Designing an antibody Fv against a NarL/FixJ family response regulator

The binder covers a mostly helical surface on a DNA-binding NarL/FixJ family response regulator from Methylobacterium brachiatum. The surface comprises two helices, the loop between them and the C-terminal tail, and it mixes charged side chains with small nonpolar patches. All structures and outcomes here are computed rather than measured, so a change in binding means a change in how a model rates the predicted interface.

Target: MMGPATTGVPNLTAVEVAVLRRAVGGLAEKEIATELGLCRQSVGRHLRRIRNKAGITTLQSRRPLVLLARRLGLEPT

Starting Fv: VH: QVQLQESGPELVKPGASVKISCKASGYTSTLSTFSWVKQSNGKSLEWIGIINSDLGIANYNQKFKGKATLTVDQASSTAYMQLNSLTSEDSAVYYCVRRDVLAILKDYWGQGTTLTVSS VL: DIVLTQSPSSIYASLGERVTLTCKASQDVDYLLNWFQQKPGKSPKTLIYRASKLMDGVPSRFSGGGSGQDYSLTISSLEFEDIGIYYCLQYSSVPLTFGGGTRLEIK

Predicted starting complex, target first:
């Protein structure tokens, strides 16, 4: 959580933000797990929670996550 | 065009501690990780651990828990590794390795820091 | 820990020759394997990431392949500048582990 929650956007934890930014950057779940010191299953759970919080129903597509990161100002630079 | 500059060589006595720095410069993503690698006898390579720049969380090779402590200063784009309770077995070249998320895990290596532990 | 076994330990080859190095993992590493080169007295330079992707600036004579537990690095036509030690690195599982290296020399 990087600041107060905003109306109409999901309130992501710091770990969820870190996971989202790496997923948008093109990393696979195992690669994200290595970078963040998490197990792969934990990364998968965080991605599901991000999708749930954002109302994303597509499980395999990265594009809704890219659009979410853009809306939140979290795209990797 | 990422450049990694490690601190210079160290000559230390057994039992001391040392802190090696690794400064990243050039155009880079702000979202990165730093790994540290030990190279013994110019050949044998061991991964020490990784630290992410955004969360500041380190994950260590079990072999190096208690020996190494990893930190990062986001403002200066500098990673640090402290090695404690030095023995002659810690004499090696230590590399920092920076991963660029935008380059999908392309690894960029520092020039190496030679550590010599002698009585 | 995943053990990476590189073979051969040394290669002596002629200029222009096709050279293949292998890296066998004790477990499936799912293409999460890099190759890097270390020239004498120099720091390592990554050549291949994700088993087959070339780093920017690496000559096209280098290629990577394989899957599962079995990976290879091929130099299609050996050049004098290719002398050095080649290592594989897996990042599928913590701790990250390295192969023992293959020394490449010109005969």
């Amino acid at each position: 959580m990087m600041g107060p929650a905003t109306t109409g956007v999901p309130n992501l934890t710091a770990v969820e933000v870190a996971v989202l930014r790496r997923a948008v950057g093109g990393l696979a779940e195992k690669e994200i797990a290595t970078e963040l010191g998490l197990c792969r299953q934990s990364v998968g759970r965080h991605l599901r929670r991000i999708r749930n919080k954002a109302g994303i129903t597509t499980l395999q597509s990265r594009r809704p996550l890219v659009l979410l990161a853009r809306r939140l100002g979290l795209e990797p630079t | 065009q990422v450049q990694l500059q490690e601190s210079g060589p160290e000559l230390v006595k057994p039992g001391a501690s040392v802190k090696i720095s690794c400064k990243a410069s050039g155009y880079t993503s702000t979202l990165s990780t730093f790994s540290w690698v030990k190279q013994s006898n110019g050949k044998s390579l061991e991964w020490i651990g990784i630290i992410n720049s955004d969360l500041g969380i380190a994950n260590y090779n079990q072999k190096f828990k208690g020996k190494a402590t990893l930190t990062v200063d986001q403002a200066s784009s500098t990673a640090y590794m402290q090695l404690n309770s030095l023995t002659s077995e810690d004499s090696a070249v230590y590399y920092c390795v920076r991963r660029d998320v935008l380059a999908i895990l392309k690894d960029y290596w520092g020039q190496g820091t030679t550590l010599t532990v002698s009585s | 820990d995943i053990v990476l076994t590189q073979s051969p330990s040394s290669i002596y080859a002629s200029l222009g020759e096709r050279v293949t190095l292998t890296c066998k993992a004790s477990q499936d590493v799912d293409y999460l394997l890099n190759w890097f080169q270390q020239k004498p007295g120099k720091s390592p330079k990554t050549l291949i990431y994700r088993a087959s992707k070339l780093m920017d600036g690496v000559p096209s004579r280098f290629s990577g392949g394989g899957s599962g537990q079995d990976y290879s690095l091929t130099i299609s036509s050996l050049e004098f500048e290719d002398i050095g030690i080649y290592y594989c690195l897996q990042y599928s599982s913590v701790p990250l582990t390295f192969g023992g290296g293959t020394r490449l020399e010109i005969k």

Residues are numbered sequentially along each chain, not by an antibody convention. Binder residues carry the label VH or VL, and unlabelled residues belong to the target.

In the starting model, VH L55 rests on A14 and A18 of the first helix, VH D54 forms a salt bridge with R22, and VH L31 lies against R21, R22 and P76. CDR-H3 covers L27 in the loop and reaches the tail. On the second helix, VL L32 lies against K30 and E31, VL R50 pairs with E31, and VH T33 and VH N52 meet E35. Each variant is compared with the incumbent, the best design so far, which to begin with is this Fv.

VH S29T, compared with the incumbent, is predicted to leave affinity about the same. The serine in CDR-H1 only grazes T77 at the end of the target, and the threonine does likewise. The added methyl group seems to find little to bury itself against, and the substitution is not kept.

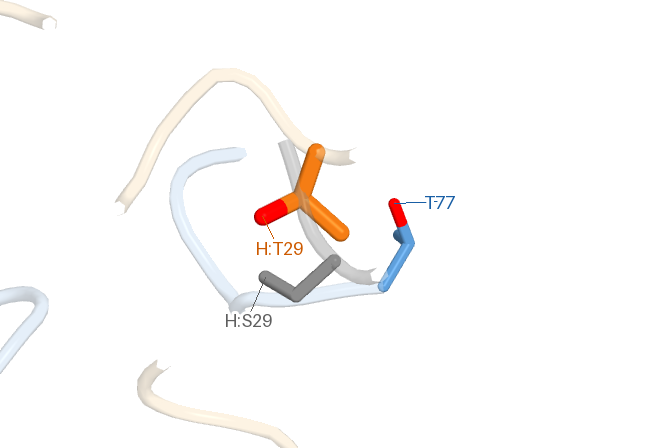
VH S29T beside target T77, with the old side chain in gray, the new one in orange and the target in blue. Dashes in these pictures mark polar contacts in a single prediction; the text goes by what most predictions agree on, which may be fewer bonds.

For VH S32Y, the computed verdict is beneficial. This CDR-H1 serine brushes R22, whereas the tyrosine has no consistent contact with the target. The gains appear elsewhere: VH I50 packs against E35, VH N59 hydrogen bonds to the T34 backbone, and VL S92 hydrogen bonds to K30. The ring may act indirectly, by adjusting how the binder sits on the second helix. This variant becomes the incumbent.

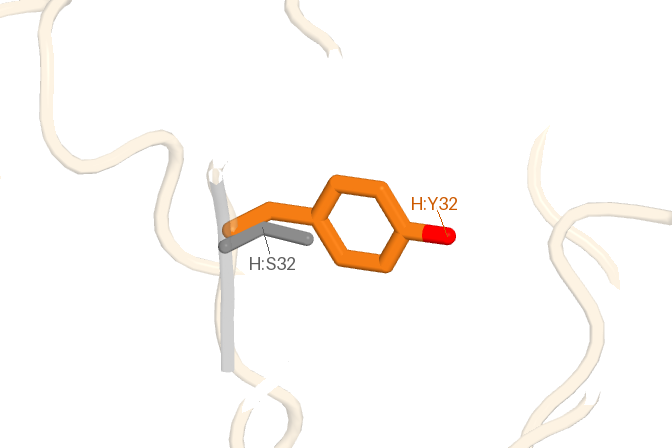
VH S32Y, with no target residue near enough to be drawn.

On this prediction, VH D54N would make binding much weaker. The aspartate in CDR-H2 forms the salt bridge with R22, and with asparagine the model cannot place the binder with confidence. Asparagine has nearly the same size and shape but no charge, which suggests that the negative charge is what matters opposite this arginine. The aspartate stays.

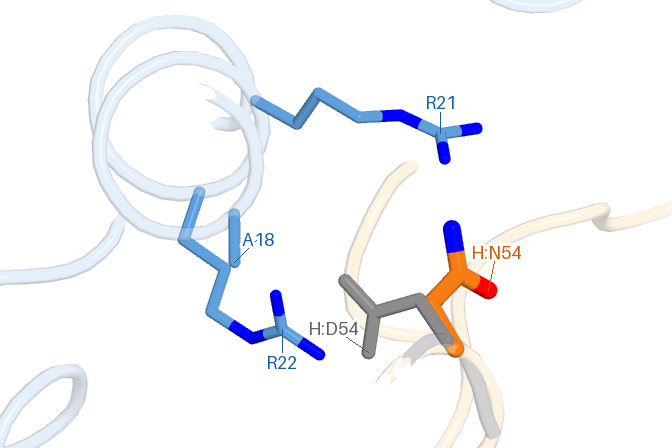
VH D54N on the incumbent's pose, with target A18, R21 and R22.

Predicted binding after VH N59E is much weaker. The asparagine, also in CDR-H2, hydrogen bonds to the T34 backbone and lies against G37, while the glutamate variant has no reliable pose. Backbone carbonyls at the end of a helix favor hydrogen bond donors. Glutamate cannot donate and brings a negative charge to that helix end, which may explain the loss. It is discarded.

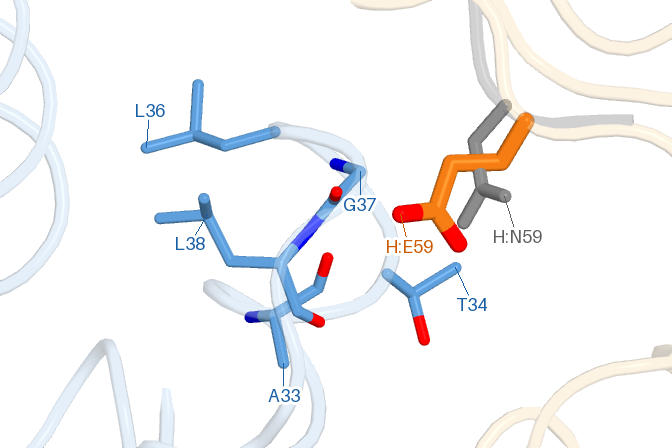
VH N59E on the incumbent's pose, with target A33, T34, L36, G37 and L38.

VH I50V is predicted to reduce affinity sharply. The isoleucine in CDR-H2 packs against T34 and E35, and valine, one carbon smaller, hardly reaches them. The hydrogen bonds around it shift: VH N52 loses the E35 backbone and VH N59 trades the T34 backbone for that of L36, while VH T33 gains a bond to E35 and the VL Y91 backbone gains one to T34. The new bonds do not compensate, so the bulk of isoleucine probably helps seat this helix. The incumbent is unchanged.

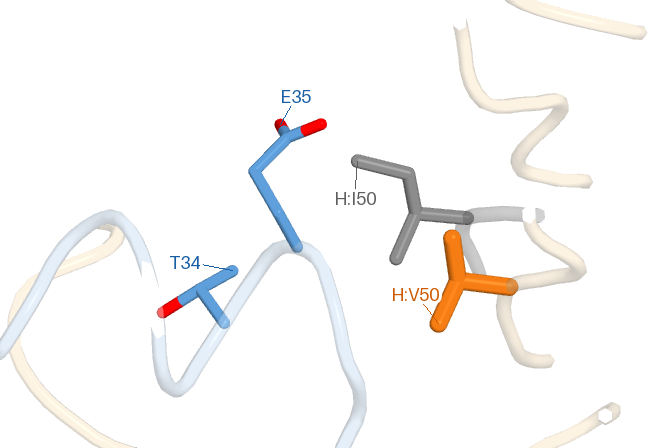
VH I50V with target T34 and E35.

The model judges VH N59L detrimental. Leucine keeps the contact with G37 but cannot make the hydrogen bond to the T34 backbone, and VL V94 also loses its packing on T34. New contacts with E35, a hydrogen bond from VH T33 and packing from VH L105, do not make up the difference. Both replacements at this position lack a side-chain donor, and the uncharged one costs less. Asparagine is retained.

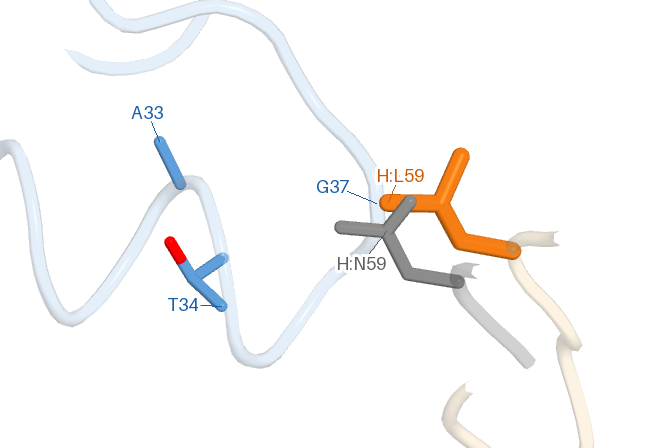
VH N59L with target A33, T34 and G37.

According to the prediction, VH L55I would weaken binding. In the incumbent this CDR-H2 leucine covers A14, V15 and A18, and isoleucine keeps the alanines but loses V15. The contacts that arrived with VH S32Y also disappear, although VH L105 gains packing on E35 and the VL Y91 backbone bonds to T34. Isoleucine branches closer to the backbone than leucine and apparently fits this shallow patch less well. It is not carried forward.

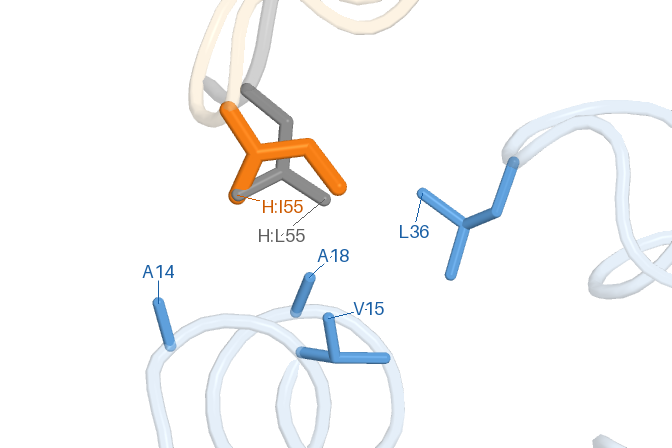
VH L55I with target A14, V15, A18 and L36.

Modelled binding after VH A103Y is stronger. Neither the alanine nor the tyrosine at this CDR-H3 position holds a steady contact with the target, and the only change elsewhere is that VH I50 stops packing on E35. The contacts do not explain the improvement, though an effect on the shape of the loop is possible. The incumbent now carries VH S32Y/A103Y.

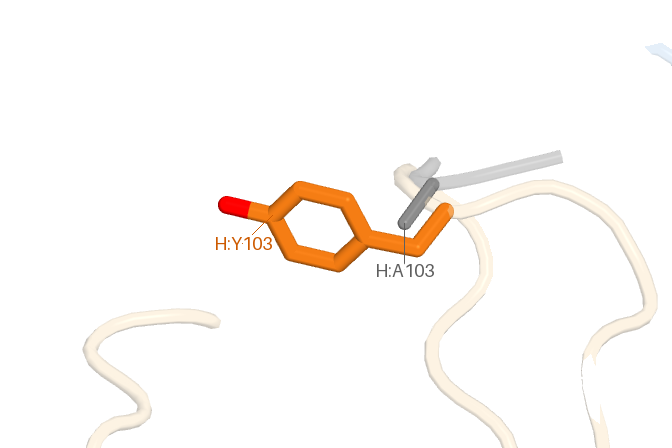
VH A103Y, with no target residue within drawing range.

VH L55I, now made on the incumbent that carries VH Y103, is predicted to reduce affinity greatly. Here leucine rests on A14 and A18, and isoleucine holds only A18. A new backbone-to-backbone hydrogen bond between VH Y103 and G25 does not offset this. In both backgrounds isoleucine covers less of the first helix, which supports the inference that shape matters here as well as hydrophobicity. Leucine stays.

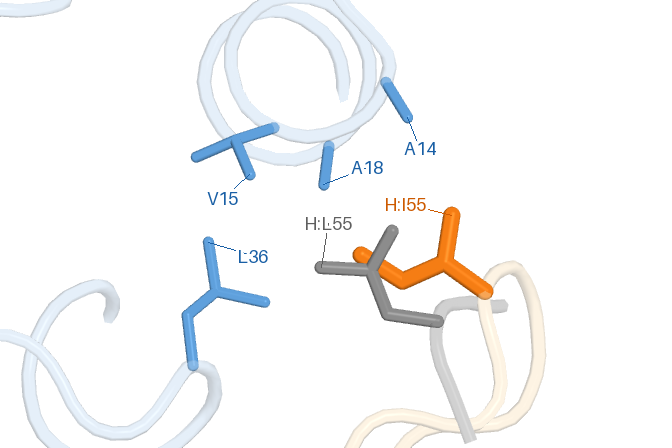
VH L55I in the VH Y103 background, with target A14, V15, A18 and L36.

For VH L31V, the predicted effect is inconsequential. The CDR-H1 leucine lies against R21, R22 and P76, while the shorter valine reaches only R21. The packing on R22 and P76 therefore seems to contribute little, a reminder that a visible contact need not be an important one. With nothing gained, the incumbent keeps its leucine.

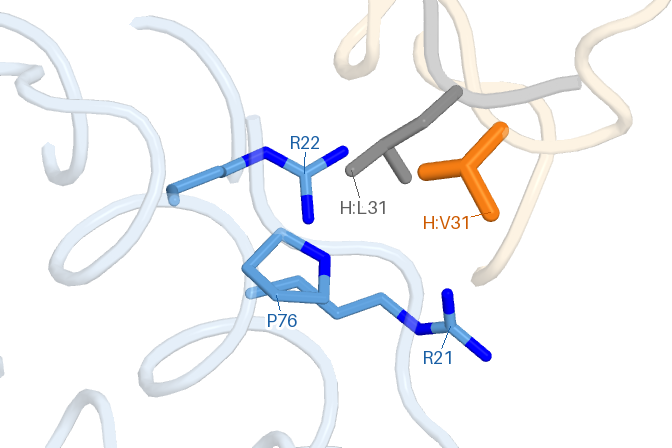
VH L31V with target R21, R22 and P76.

On the model's estimate, VL L32N would make binding far weaker. This CDR-L1 leucine packs against K30 and E31, and with asparagine no dependable pose emerges. Although lysine and glutamate are charged at their tips, their side chains have nonpolar stems that a leucine can cover. A short polar amide is probably a poor partner for that surface. The substitution is dropped.

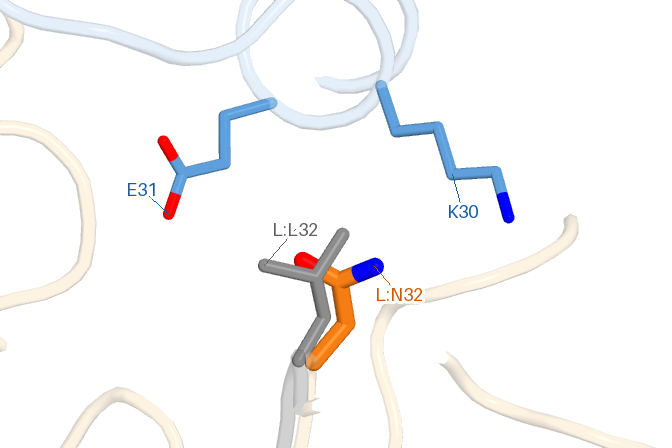
VL L32N on the incumbent's pose, with target K30 and E31.

Binding after VH T33H is expected to be much weaker. The CDR-H1 threonine sits against E35, and the histidine variant cannot be positioned with confidence. A likely reason is that the imidazole ring is too large for a site so close to the helix, even though histidine could in principle hydrogen bond to glutamate. Threonine remains.

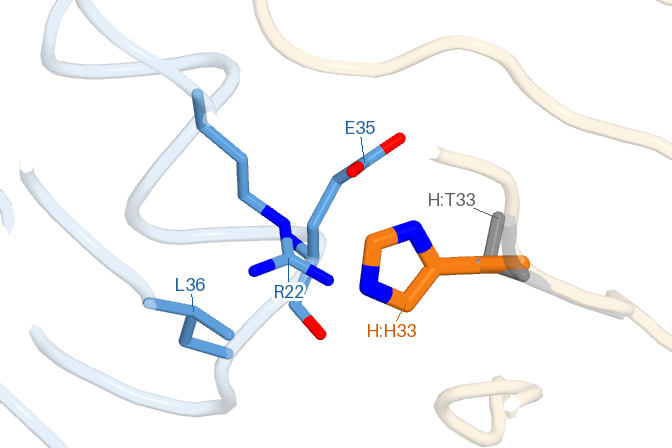
VH T33H on the incumbent's pose, with target R22, E35 and L36.

VH D54I, set against the incumbent, is predicted to lower affinity severely. Isoleucine cannot form the salt bridge with R22, and the model again finds no trustworthy pose. Nonpolar bulk appears to be no better a substitute for the carboxylate than the amide of asparagine, and it is not kept.

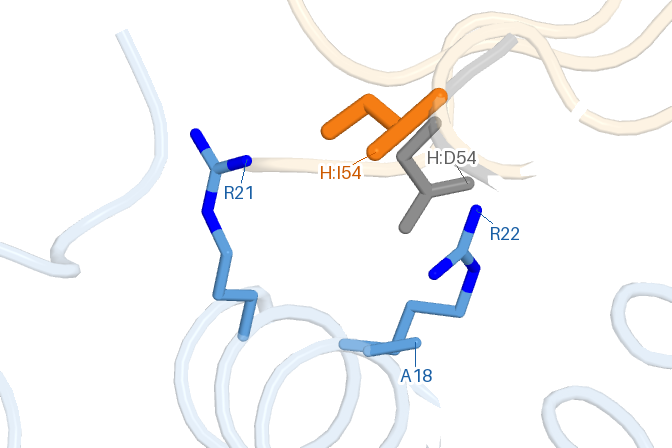
VH D54I on the incumbent's pose, with target A18, R21 and R22.

The computed verdict on VH D54Q is strongly detrimental. The salt bridge with R22 is gone, the binder adopts a different pose, and the glutamine lies against V15 instead. Asparagine, isoleucine and glutamine differ in length and polarity, but all remove the charge and all cost heavily. The simplest reading is that the pairing of VH D54 with R22 anchors the binder. The incumbent stands.

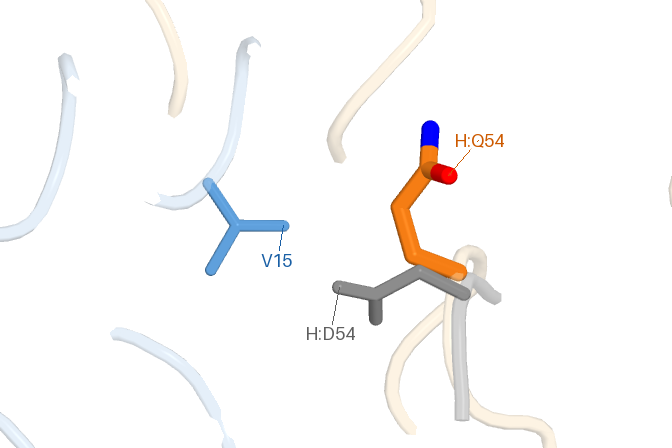
VH D54Q with target V15, the incumbent overlaid on the variant's pose.

In the prediction, VL L32R makes binding weaker. The arginine gives up leucine's packing on K30 and E31 and forms a salt bridge with E31. However, VL R50 loses its own bridge to E31 and its hydrogen bond to the G26 backbone, and VL Y91 no longer packs on E31. The new arginine seems to compete for a glutamate that already has a partner. Neither polar replacement matches leucine, which is retained.

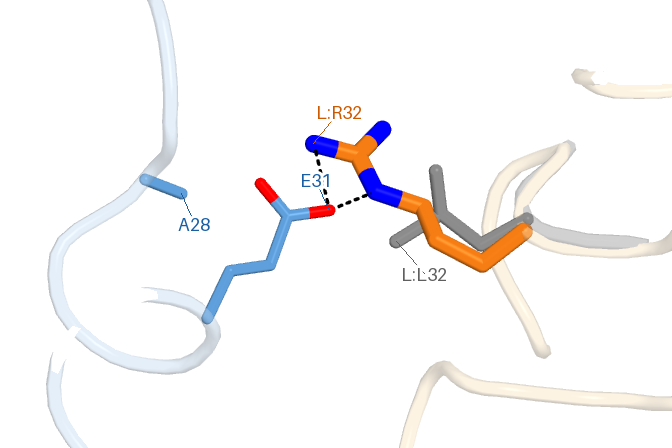
VL L32R with target A28 and E31, the incumbent overlaid on the variant's pose.

Predicted binding after VL V94L is stronger. Both valine and leucine at this CDR-L3 position pack against T34, and the longer leucine may fit against it more closely. Across the interface, a backbone-to-backbone hydrogen bond appears between VH T30 and T77, so a small adjustment of the whole Fv may also contribute. This variant becomes the incumbent.

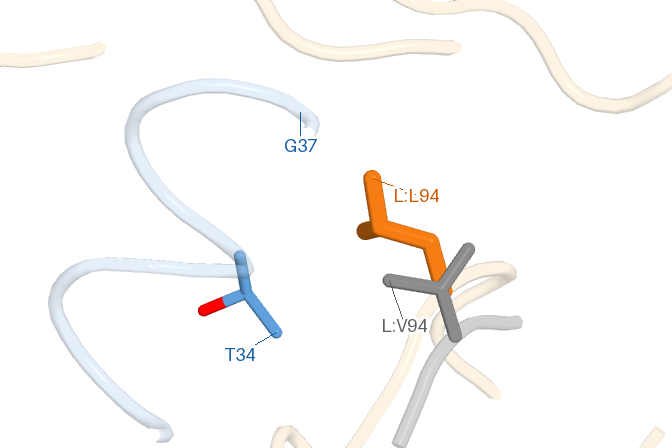
VL V94L with target T34 and G37.

The best design overall carries VH S32Y/A103Y and VL V94L. Its predicted binding is far better than that of the starting Fv, and its interface is modelled with confidence.

Final Fv: VH: QVQLQESGPELVKPGASVKISCKASGYTSTLYTFSWVKQSNGKSLEWIGIINSDLGIANYNQKFKGKATLTVDQASSTAYMQLNSLTSEDSAVYYCVRRDVLYILKDYWGQGTTLTVSS VL: DIVLTQSPSSIYASLGERVTLTCKASQDVDYLLNWFQQKPGKSPKTLIYRASKLMDGVPSRFSGGGSGQDYSLTISSLEFEDIGIYYCLQYSSLPLTFGGGTRLEIK

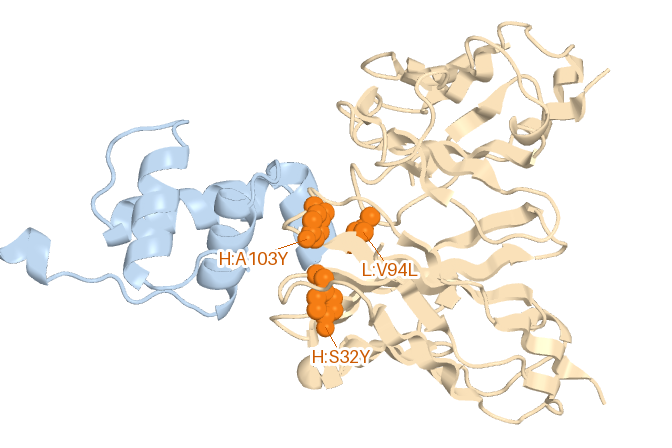
The final complex, with the target in pale blue, the binder in pale orange and the side chains that differ from the start as orange spheres.

On the first helix, the predictions favor a negative charge opposite R22, supplied by aspartate at VH 54, and a leucine at VH 55 over A14 and A18. On the second helix, they favor leucine at VL 32 against K30 and E31, with VL R50 left free to pair with E31, a small threonine at VH 33 beside E35, and leucine at VL 94 on T34. Isoleucine at VH 50 and the hydrogen bond donor asparagine at VH 59 are preferred to the replacements tried, although neither is among the final model's main contacts. CDR-H3 covers L27 and the tail through VH V101, VH L102 and VH L105, which remain untested. Tyrosines at VH 32 and VH 103 help without steady contact with the target, while VH 29 and VH 31 tolerate conservative changes.

The predictions disfavor removing the charge at VH 54, placing an acid or a leucine at VH 59, putting histidine at VH 33, and making VL 32 polar or charged. They also warn against assuming that similar hydrophobic residues are interchangeable, since both valine at VH 50 and isoleucine at VH 55 are expected to weaken binding.